The target is the transcription regulator PadR N-terminal domain-containing protein from Thermotogae.

Target sequence: MRHRGGRGFRGWWLASTILLLVAEKPSHGYELAERLAEFGIEIPGIGHMGNIYRVLADLEESGFLSTEWDTTVSPPRKIYRITPQGKLYLREILRSLEDMKRRIETLEERIKRVLQEE

Starting binder: SEDEEKEEKYKEMFNDFKEFANENSEETVFEYVADHRKEIIKLLADYYKYAKNASSSTISLLKEAISILKAGSSDKAIRKFIKVIRQ

Predicted starting complex, target first:
Amino acid sequence: MRHRGGRGFRGWWLASTILLLVAEKPSHGYELAERLAEFGIEIPGIGHMGNIYRVLADLEESGFLSTEWDTTVSPPRKIYRITPQGKLYLREILRSLEDMKRRIETLEERIKRVLQEE
Amino acid sequence: SEDEEKEEKYKEMFNDFKEFANENSEETVFEYVADHRKEIIKLLADYYKYAKNASSSTISLLKEAISILKAGSSDKAIRKFIKVIRQ
């Protein structure tokens, strides 16, 4: 999993958050938009809502999510659940987050030191 | 103007939706359309309302797509809608 700012980081952040939310509670794509807002991730307008479904499809294809169709409603809805492989991937995400936190703290400390030496 | 700004906004939303529909599997697009049927109808209707500068083929596509989704939410209707939106 690469870590960097900009478009690539936003994609990684979205995918990581979606995987976490599904791990906490099996979910339909429909309900994830509201749950993503809790993390400050806003999906601008209906034209971009497809990004959630693209990410879900990618996570399923990667083996991190499994699915079943809920046909008790019409039209049917797809339910996503985390797999053992998905849980292992969450551990990798956690390690990446820990690394990022250390790098941020290091950068902050070094900037403060430069500004104080003046 | 405000009308030209709205047309451009809705055009961009429509183009984003169309790109999504073309770049993803029918199952993924079906899932999205099934979950957001009413919102998609509104998006298409809004663009149709403000599409003063759209081609006749775009206007025809919008009219057909809106009609299909308004008629029902069956699997058959949604799959027909997807075929229309893809070209």

All structures and binding changes described here are computational predictions, not experimental observations.

## Trial 1: D16T and D35L

Together, D16T and D35L are predicted to be harmful, so the starting binder remains the parent, the design on which replacements are made. In binder helix 2, D35 hydrogen-bonds to the target's Y30 backbone and Y53 and forms a salt bridge with R77. Leucine can do none of this. The binder docks differently, with position 16 in helix 1 leaving target G47 and H48 for W69.

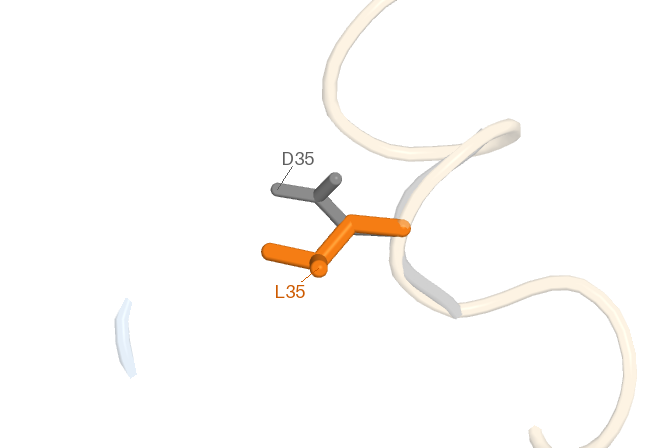
D35L, with the old binder laid onto the new pose: old side chain gray, new one orange, and no target residue (blue in other close-ups) near enough to draw. The close-ups each come from a single predicted structure, whose polar contacts are dashed; some don't hold up in repeat predictions, and the text doesn't count them.

## Trial 2: Y32I

Y32I, in helix 2, is expected to reduce affinity and is dropped. Isoleucine still touches target I46, M49 and Y53, but loses G50 and the hydrogen bond to the I46 backbone. A short, branched side chain probably covers this patch less well than a flat ring.

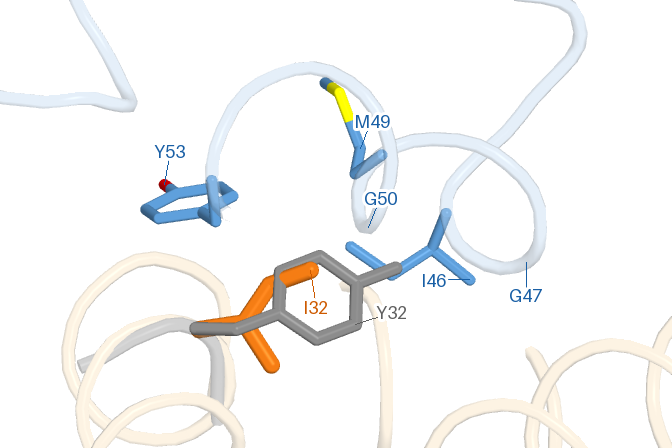
Y32I beside target I46, G47, M49, G50 and Y53.

## Trial 3: M13I and A34W

Combining M13I with A34W is predicted to be very harmful, and the parent stands. Binder M13 only grazes target I46 and G47, while A34 rests against target P75. Tryptophan may be too large there, but the variant cannot be placed reliably, and neither replacement can be blamed alone.

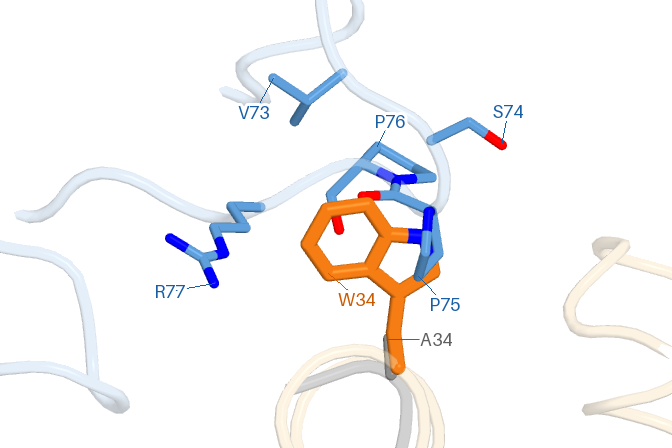
A34W laid onto the parent's pose, near target V73 through R77.

## Trial 4: Y32F

Y32F is expected to enhance affinity and becomes the parent. Phenylalanine keeps the ring against target I46, M49, G50 and Y53, giving up the hydrogen bond to the I46 backbone. Presumably that bond does not repay the cost of stripping water from a hydroxyl in such a nonpolar spot.

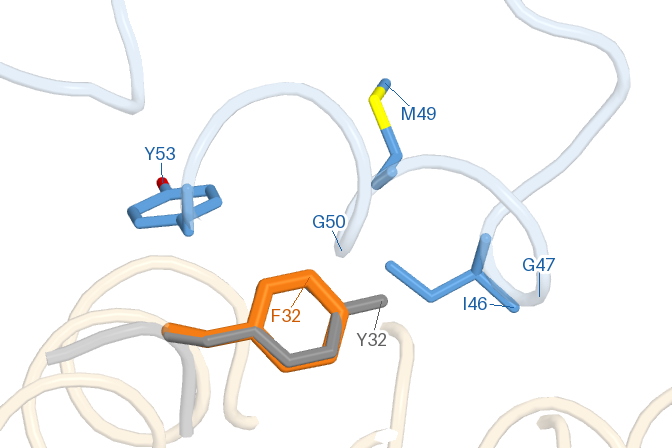
Y32F with target I46, G47, M49, G50 and Y53.

## Trial 5: E27D and D35K

E27D with D35K is expected to reduce affinity sharply, and neither is kept. No dependable pose emerges. In the parent, E27 in helix 2 reaches target W69 and K78, which a shorter aspartate might miss. Lysine at binder position 35 would put a positive charge near target R77 and could not accept aspartate's hydrogen bonds.

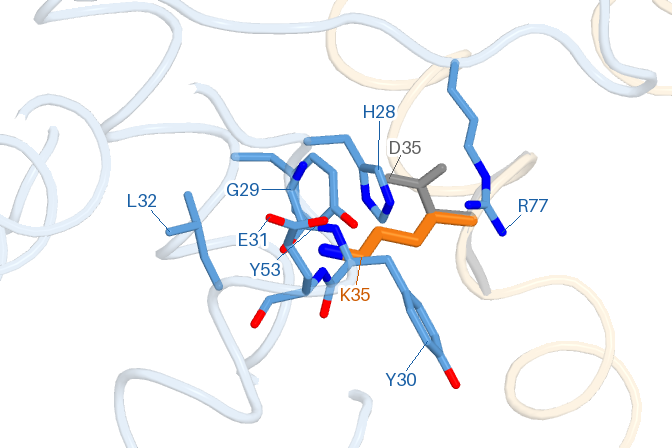
D35K laid onto the parent's pose, among target residues including Y30, Y53 and R77.

## Trial 6: F32R and H36V

The pair F32R and H36V is predicted to be very harmful and is discarded. With no trustworthy pose, the explanation rests on the parent. Arginine would bring a charge to the nonpolar patch around target I46 and M49, and valine would remove the ring that lies against target Y30, I46 and Y53.

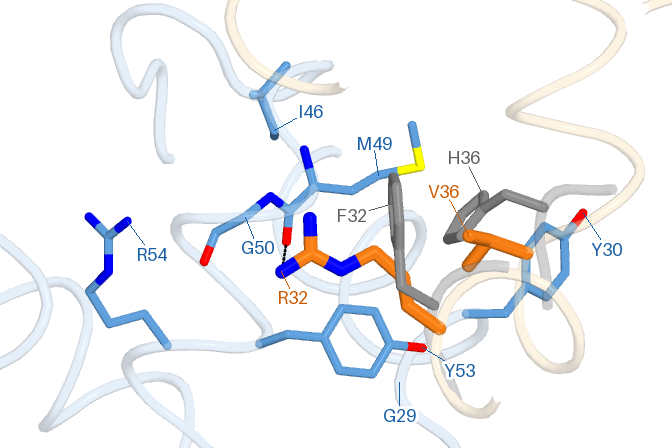
F32R and H36V, with target residues including Y30, I46, M49 and Y53.

## Trial 7: E31A

E31A is predicted to be harmless but brings no gain, so the parent keeps its glutamate. From helix 2, alanine still touches target Y53 and K78 but loses W69 and Y80, including the hydrogen bond to the latter. That bond seems to contribute little, though new packing of binder E27 against target K78 may compensate.

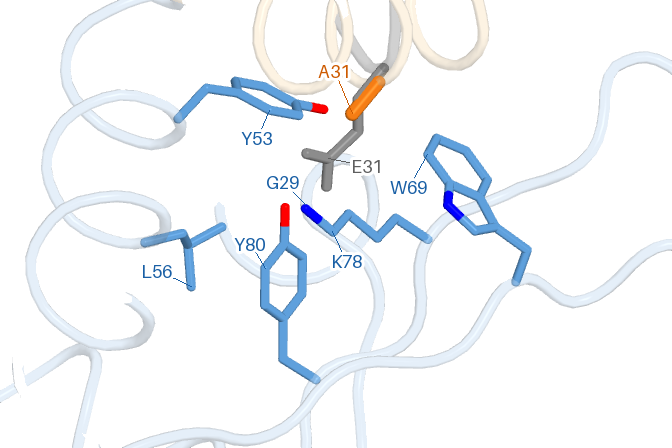
E31A facing target Y53, W69, K78 and Y80.

## Trial 8: N24F and F32L

Made together, N24F and F32L are expected to reduce affinity and are not retained. F24, in a binder loop, settles against target R54, which asparagine only brushes. L32 loses target G50, just as isoleucine does, again suggesting that position 32 needs a ring, although F24 may share the blame.

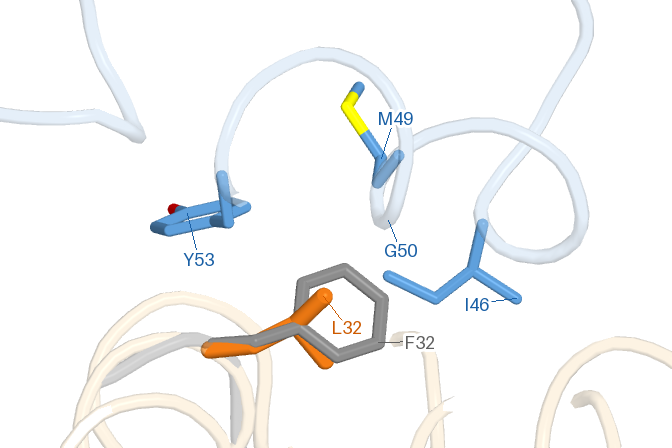
F32L against target I46, M49, G50 and Y53.

## Trial 9: M13E and H36F

M13E plus H36F is predicted to be helpful, and both pass into the parent. Where methionine hardly makes contact, E13 hydrogen-bonds to the backbone of target I46 and G47, whose amide groups would suit a carboxylate. Binder F36 gives up histidine's hydrogen bond to target Y53 but keeps its packing and adds M49. Nearby, binder E39 gains a hydrogen bond to target Y30. Either replacement, or both, could account for the gain.

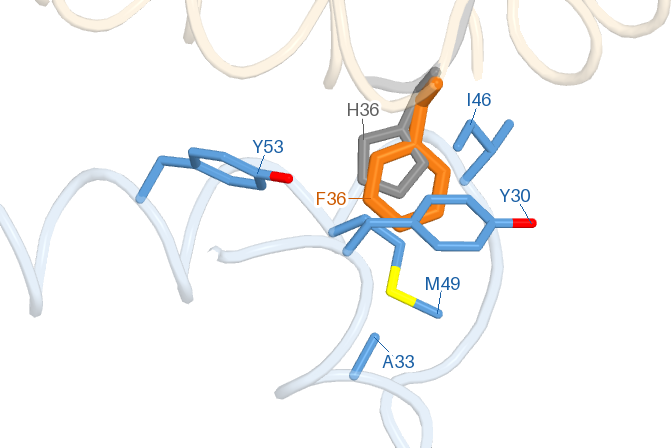
H36F among target Y30, A33, I46, M49 and Y53.

## Trial 10: F36I

On its own, F36I is predicted to be harmful, so phenylalanine stays. Isoleucine reaches target Y30, I46 and M49 but not Y53. Being nonpolar is apparently not enough here, and a ring that meets both target tyrosines seems to fit better.

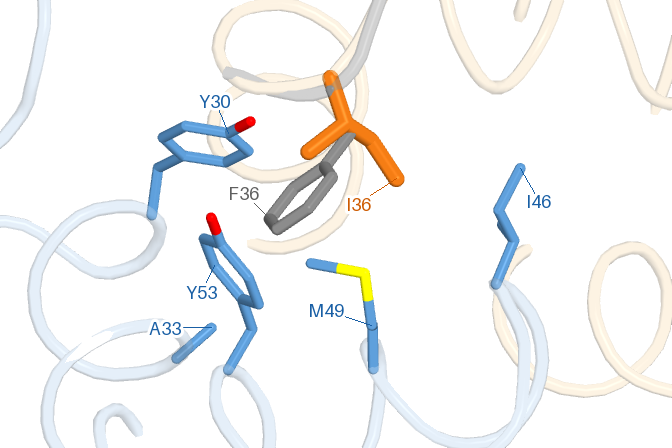
F36I with target Y30, A33, I46, M49 and Y53.

## Trial 11: T28E and F36W

T28E and F36W together are expected to reduce affinity greatly, leaving the parent unchanged. Binder position 28, in helix 2, trades target Y53 for A57 and a salt bridge with R4. Binder W36 adds target A33 and a hydrogen bond to Y53. These contacts do not explain so large a loss, though crowding by the bigger ring is possible.

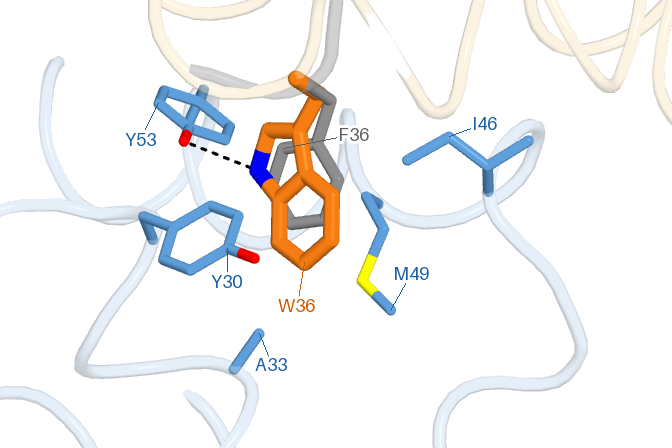
F36W amid target Y30, A33, I46, M49 and Y53.

## Trial 12: D16T and D75E

D16T combined with D75E is expected to enhance affinity, giving a new parent. T16 packs against target H48 instead of hydrogen-bonding to it, and binder E12 takes over that bond. Binder E13 also settles against target G45 and G47. Position 75, in helix 4, makes no lasting target contact in either form, so T16 is the likelier contributor, though it is not tested alone. This also points to D35L as the problem in trial 1.

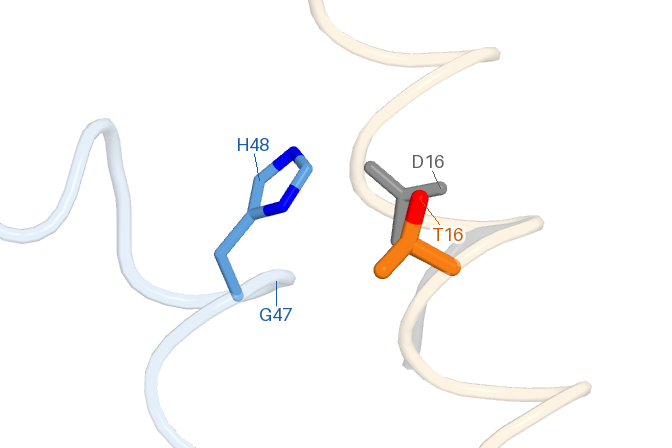
D16T next to target G47 and H48.

## Trial 13: E13M and E31M

The replacements E13M and E31M are predicted to be harmful and are set aside. M13 loses the hydrogen bonds to the target's I46 and G47 backbone, and binder E12 lets go of target H48. M31 exchanges target Y80 for W69. Since binder position 31 tolerates alanine, position 13 is the more plausible cause.

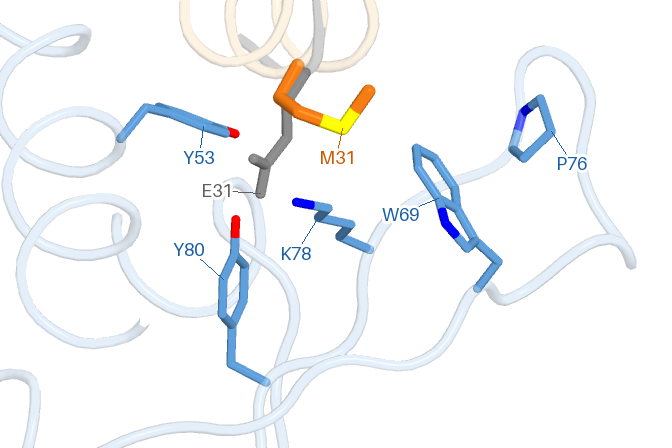
E31M near target Y53, W69, P76, K78 and Y80.

## Trial 14: E13K

E13K alone is expected to reduce affinity severely, and the parent keeps E13. Lysine only skims target G47, and the backbone hydrogen bonds vanish, as do those from binder E12 and E39 to target H48 and Y30. This stretch of target backbone appears to want a hydrogen-bond acceptor, whereas lysine is a positively charged donor.

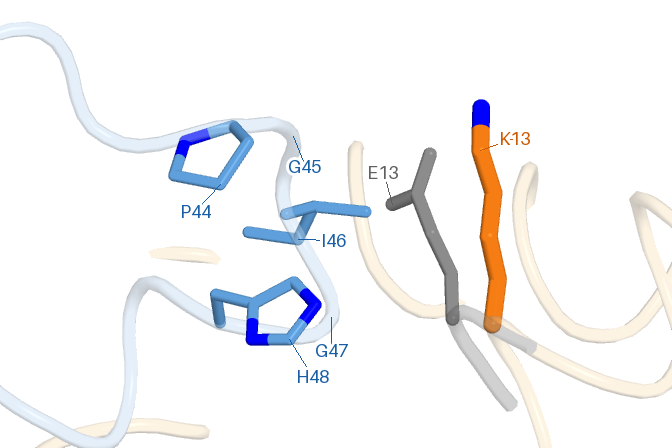
E13K alongside target P44 through H48.

## Trial 15: T28W and F36W

Introducing both T28W and F36W is predicted to be very harmful, and neither is carried forward. Binder position 28 again leaves target Y53 for A57, and W36 makes the same contacts as in trial 11. Binder E13 also loses its bonds to the target backbone. The added bulk may push the binder out of register, but the two positions' effects cannot be separated.

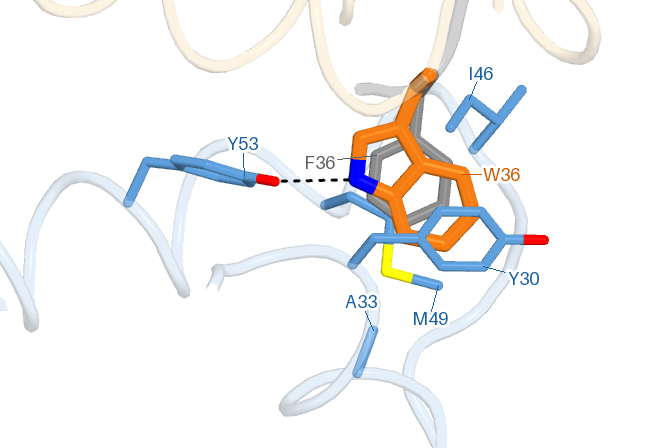
F36W surrounded by target Y30, A33, I46, M49 and Y53.

## Trial 16: E12T and D35W

E12T with D35W is expected to reduce affinity substantially, so the parent stays. T12, in helix 1, loses the hydrogen bond to target H48. W35 lies against target Y30, P75 and R77 without aspartate's hydrogen bonds or salt bridge, and binder E13 loses its hold on the target backbone. Packing seems a poor substitute for these polar links.

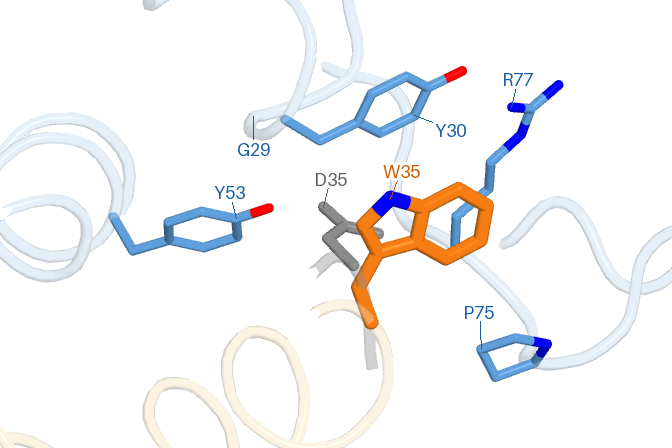
D35W with target G29, Y30, Y53, P75 and R77.

## Trial 17: D35I and S73W

Pairing D35I with S73W is predicted to be very harmful, and both are dropped. W73, in a binder loop, finds no stable partner on the target. I35 merely touches target R77, with no bonds to Y30 or Y53. Losing aspartate's polar network is the likelier cause.

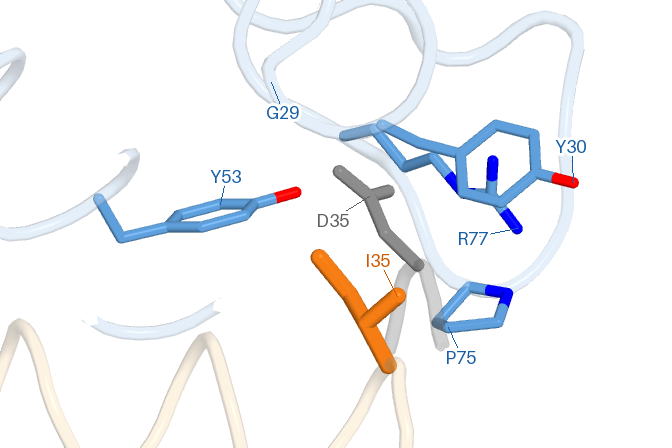
D35I beside target G29, Y30, Y53, P75 and R77.

## Trial 18: E13D and D35V

Together, E13D and D35V are expected to reduce affinity steeply and are not adopted. D13 still hydrogen-bonds to the target backbone at I46 and G47, and adds H48. V35 retains only packing against target R77, so suspicion again falls on position 35, while the effect of D13 itself remains unknown.

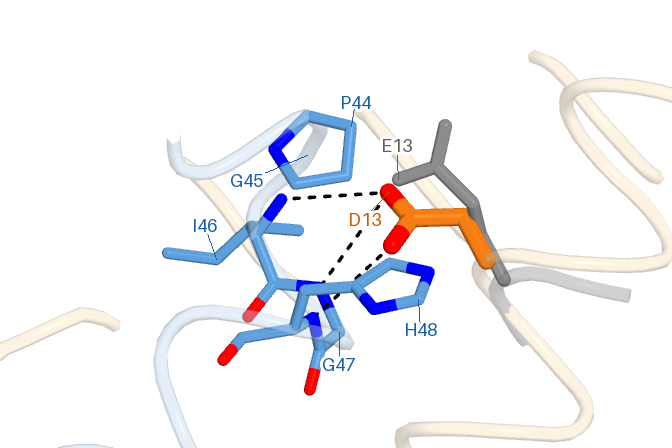
E13D alongside target P44 through H48.

## The best design and what the target wants

The best design is the parent from trial 12. It carries M13E, D16T, Y32F, H36F and D75E, and is predicted to bind far better than the starting binder.

Final binder: SEDEEKEEKYKEEFNTFKEFANENSEETVFEFVADFRKEIIKLLADYYKYAKNASSSTISLLKEAISILKAGSSEKAIRKFIKVIRQ

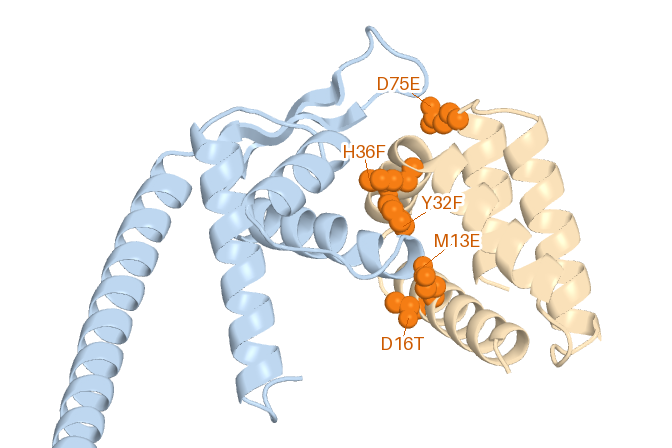
The final complex, with the target pale blue, the binder pale orange and the side chains that differ from the start as orange spheres.

The predictions favor phenylalanine at binder positions 32 and 36, covering the target surface formed by Y30, I46, M49, G50 and Y53. Aliphatic side chains fare worse at both, as does tyrosine at 32. Tryptophan at 36 fares badly, though it is only tried alongside replacements of binder T28.

Beside these rings, the predictions favor two carboxylates: binder E13 for the target backbone at I46 and G47, and binder D35 for the target's Y30 backbone, Y53 and R77. Lysine at 13 is best avoided, and every variant lacking D35 loses ground, although each carries a second replacement.

Less firmly, they favor threonine at binder position 16, with E12 bonding to target H48, while position 31 accepts either glutamate or alanine. The small binder residues T28 and A34, against target Y53 and P75 respectively, are the safer choices, since every variant that enlarges either is predicted to bind much more weakly.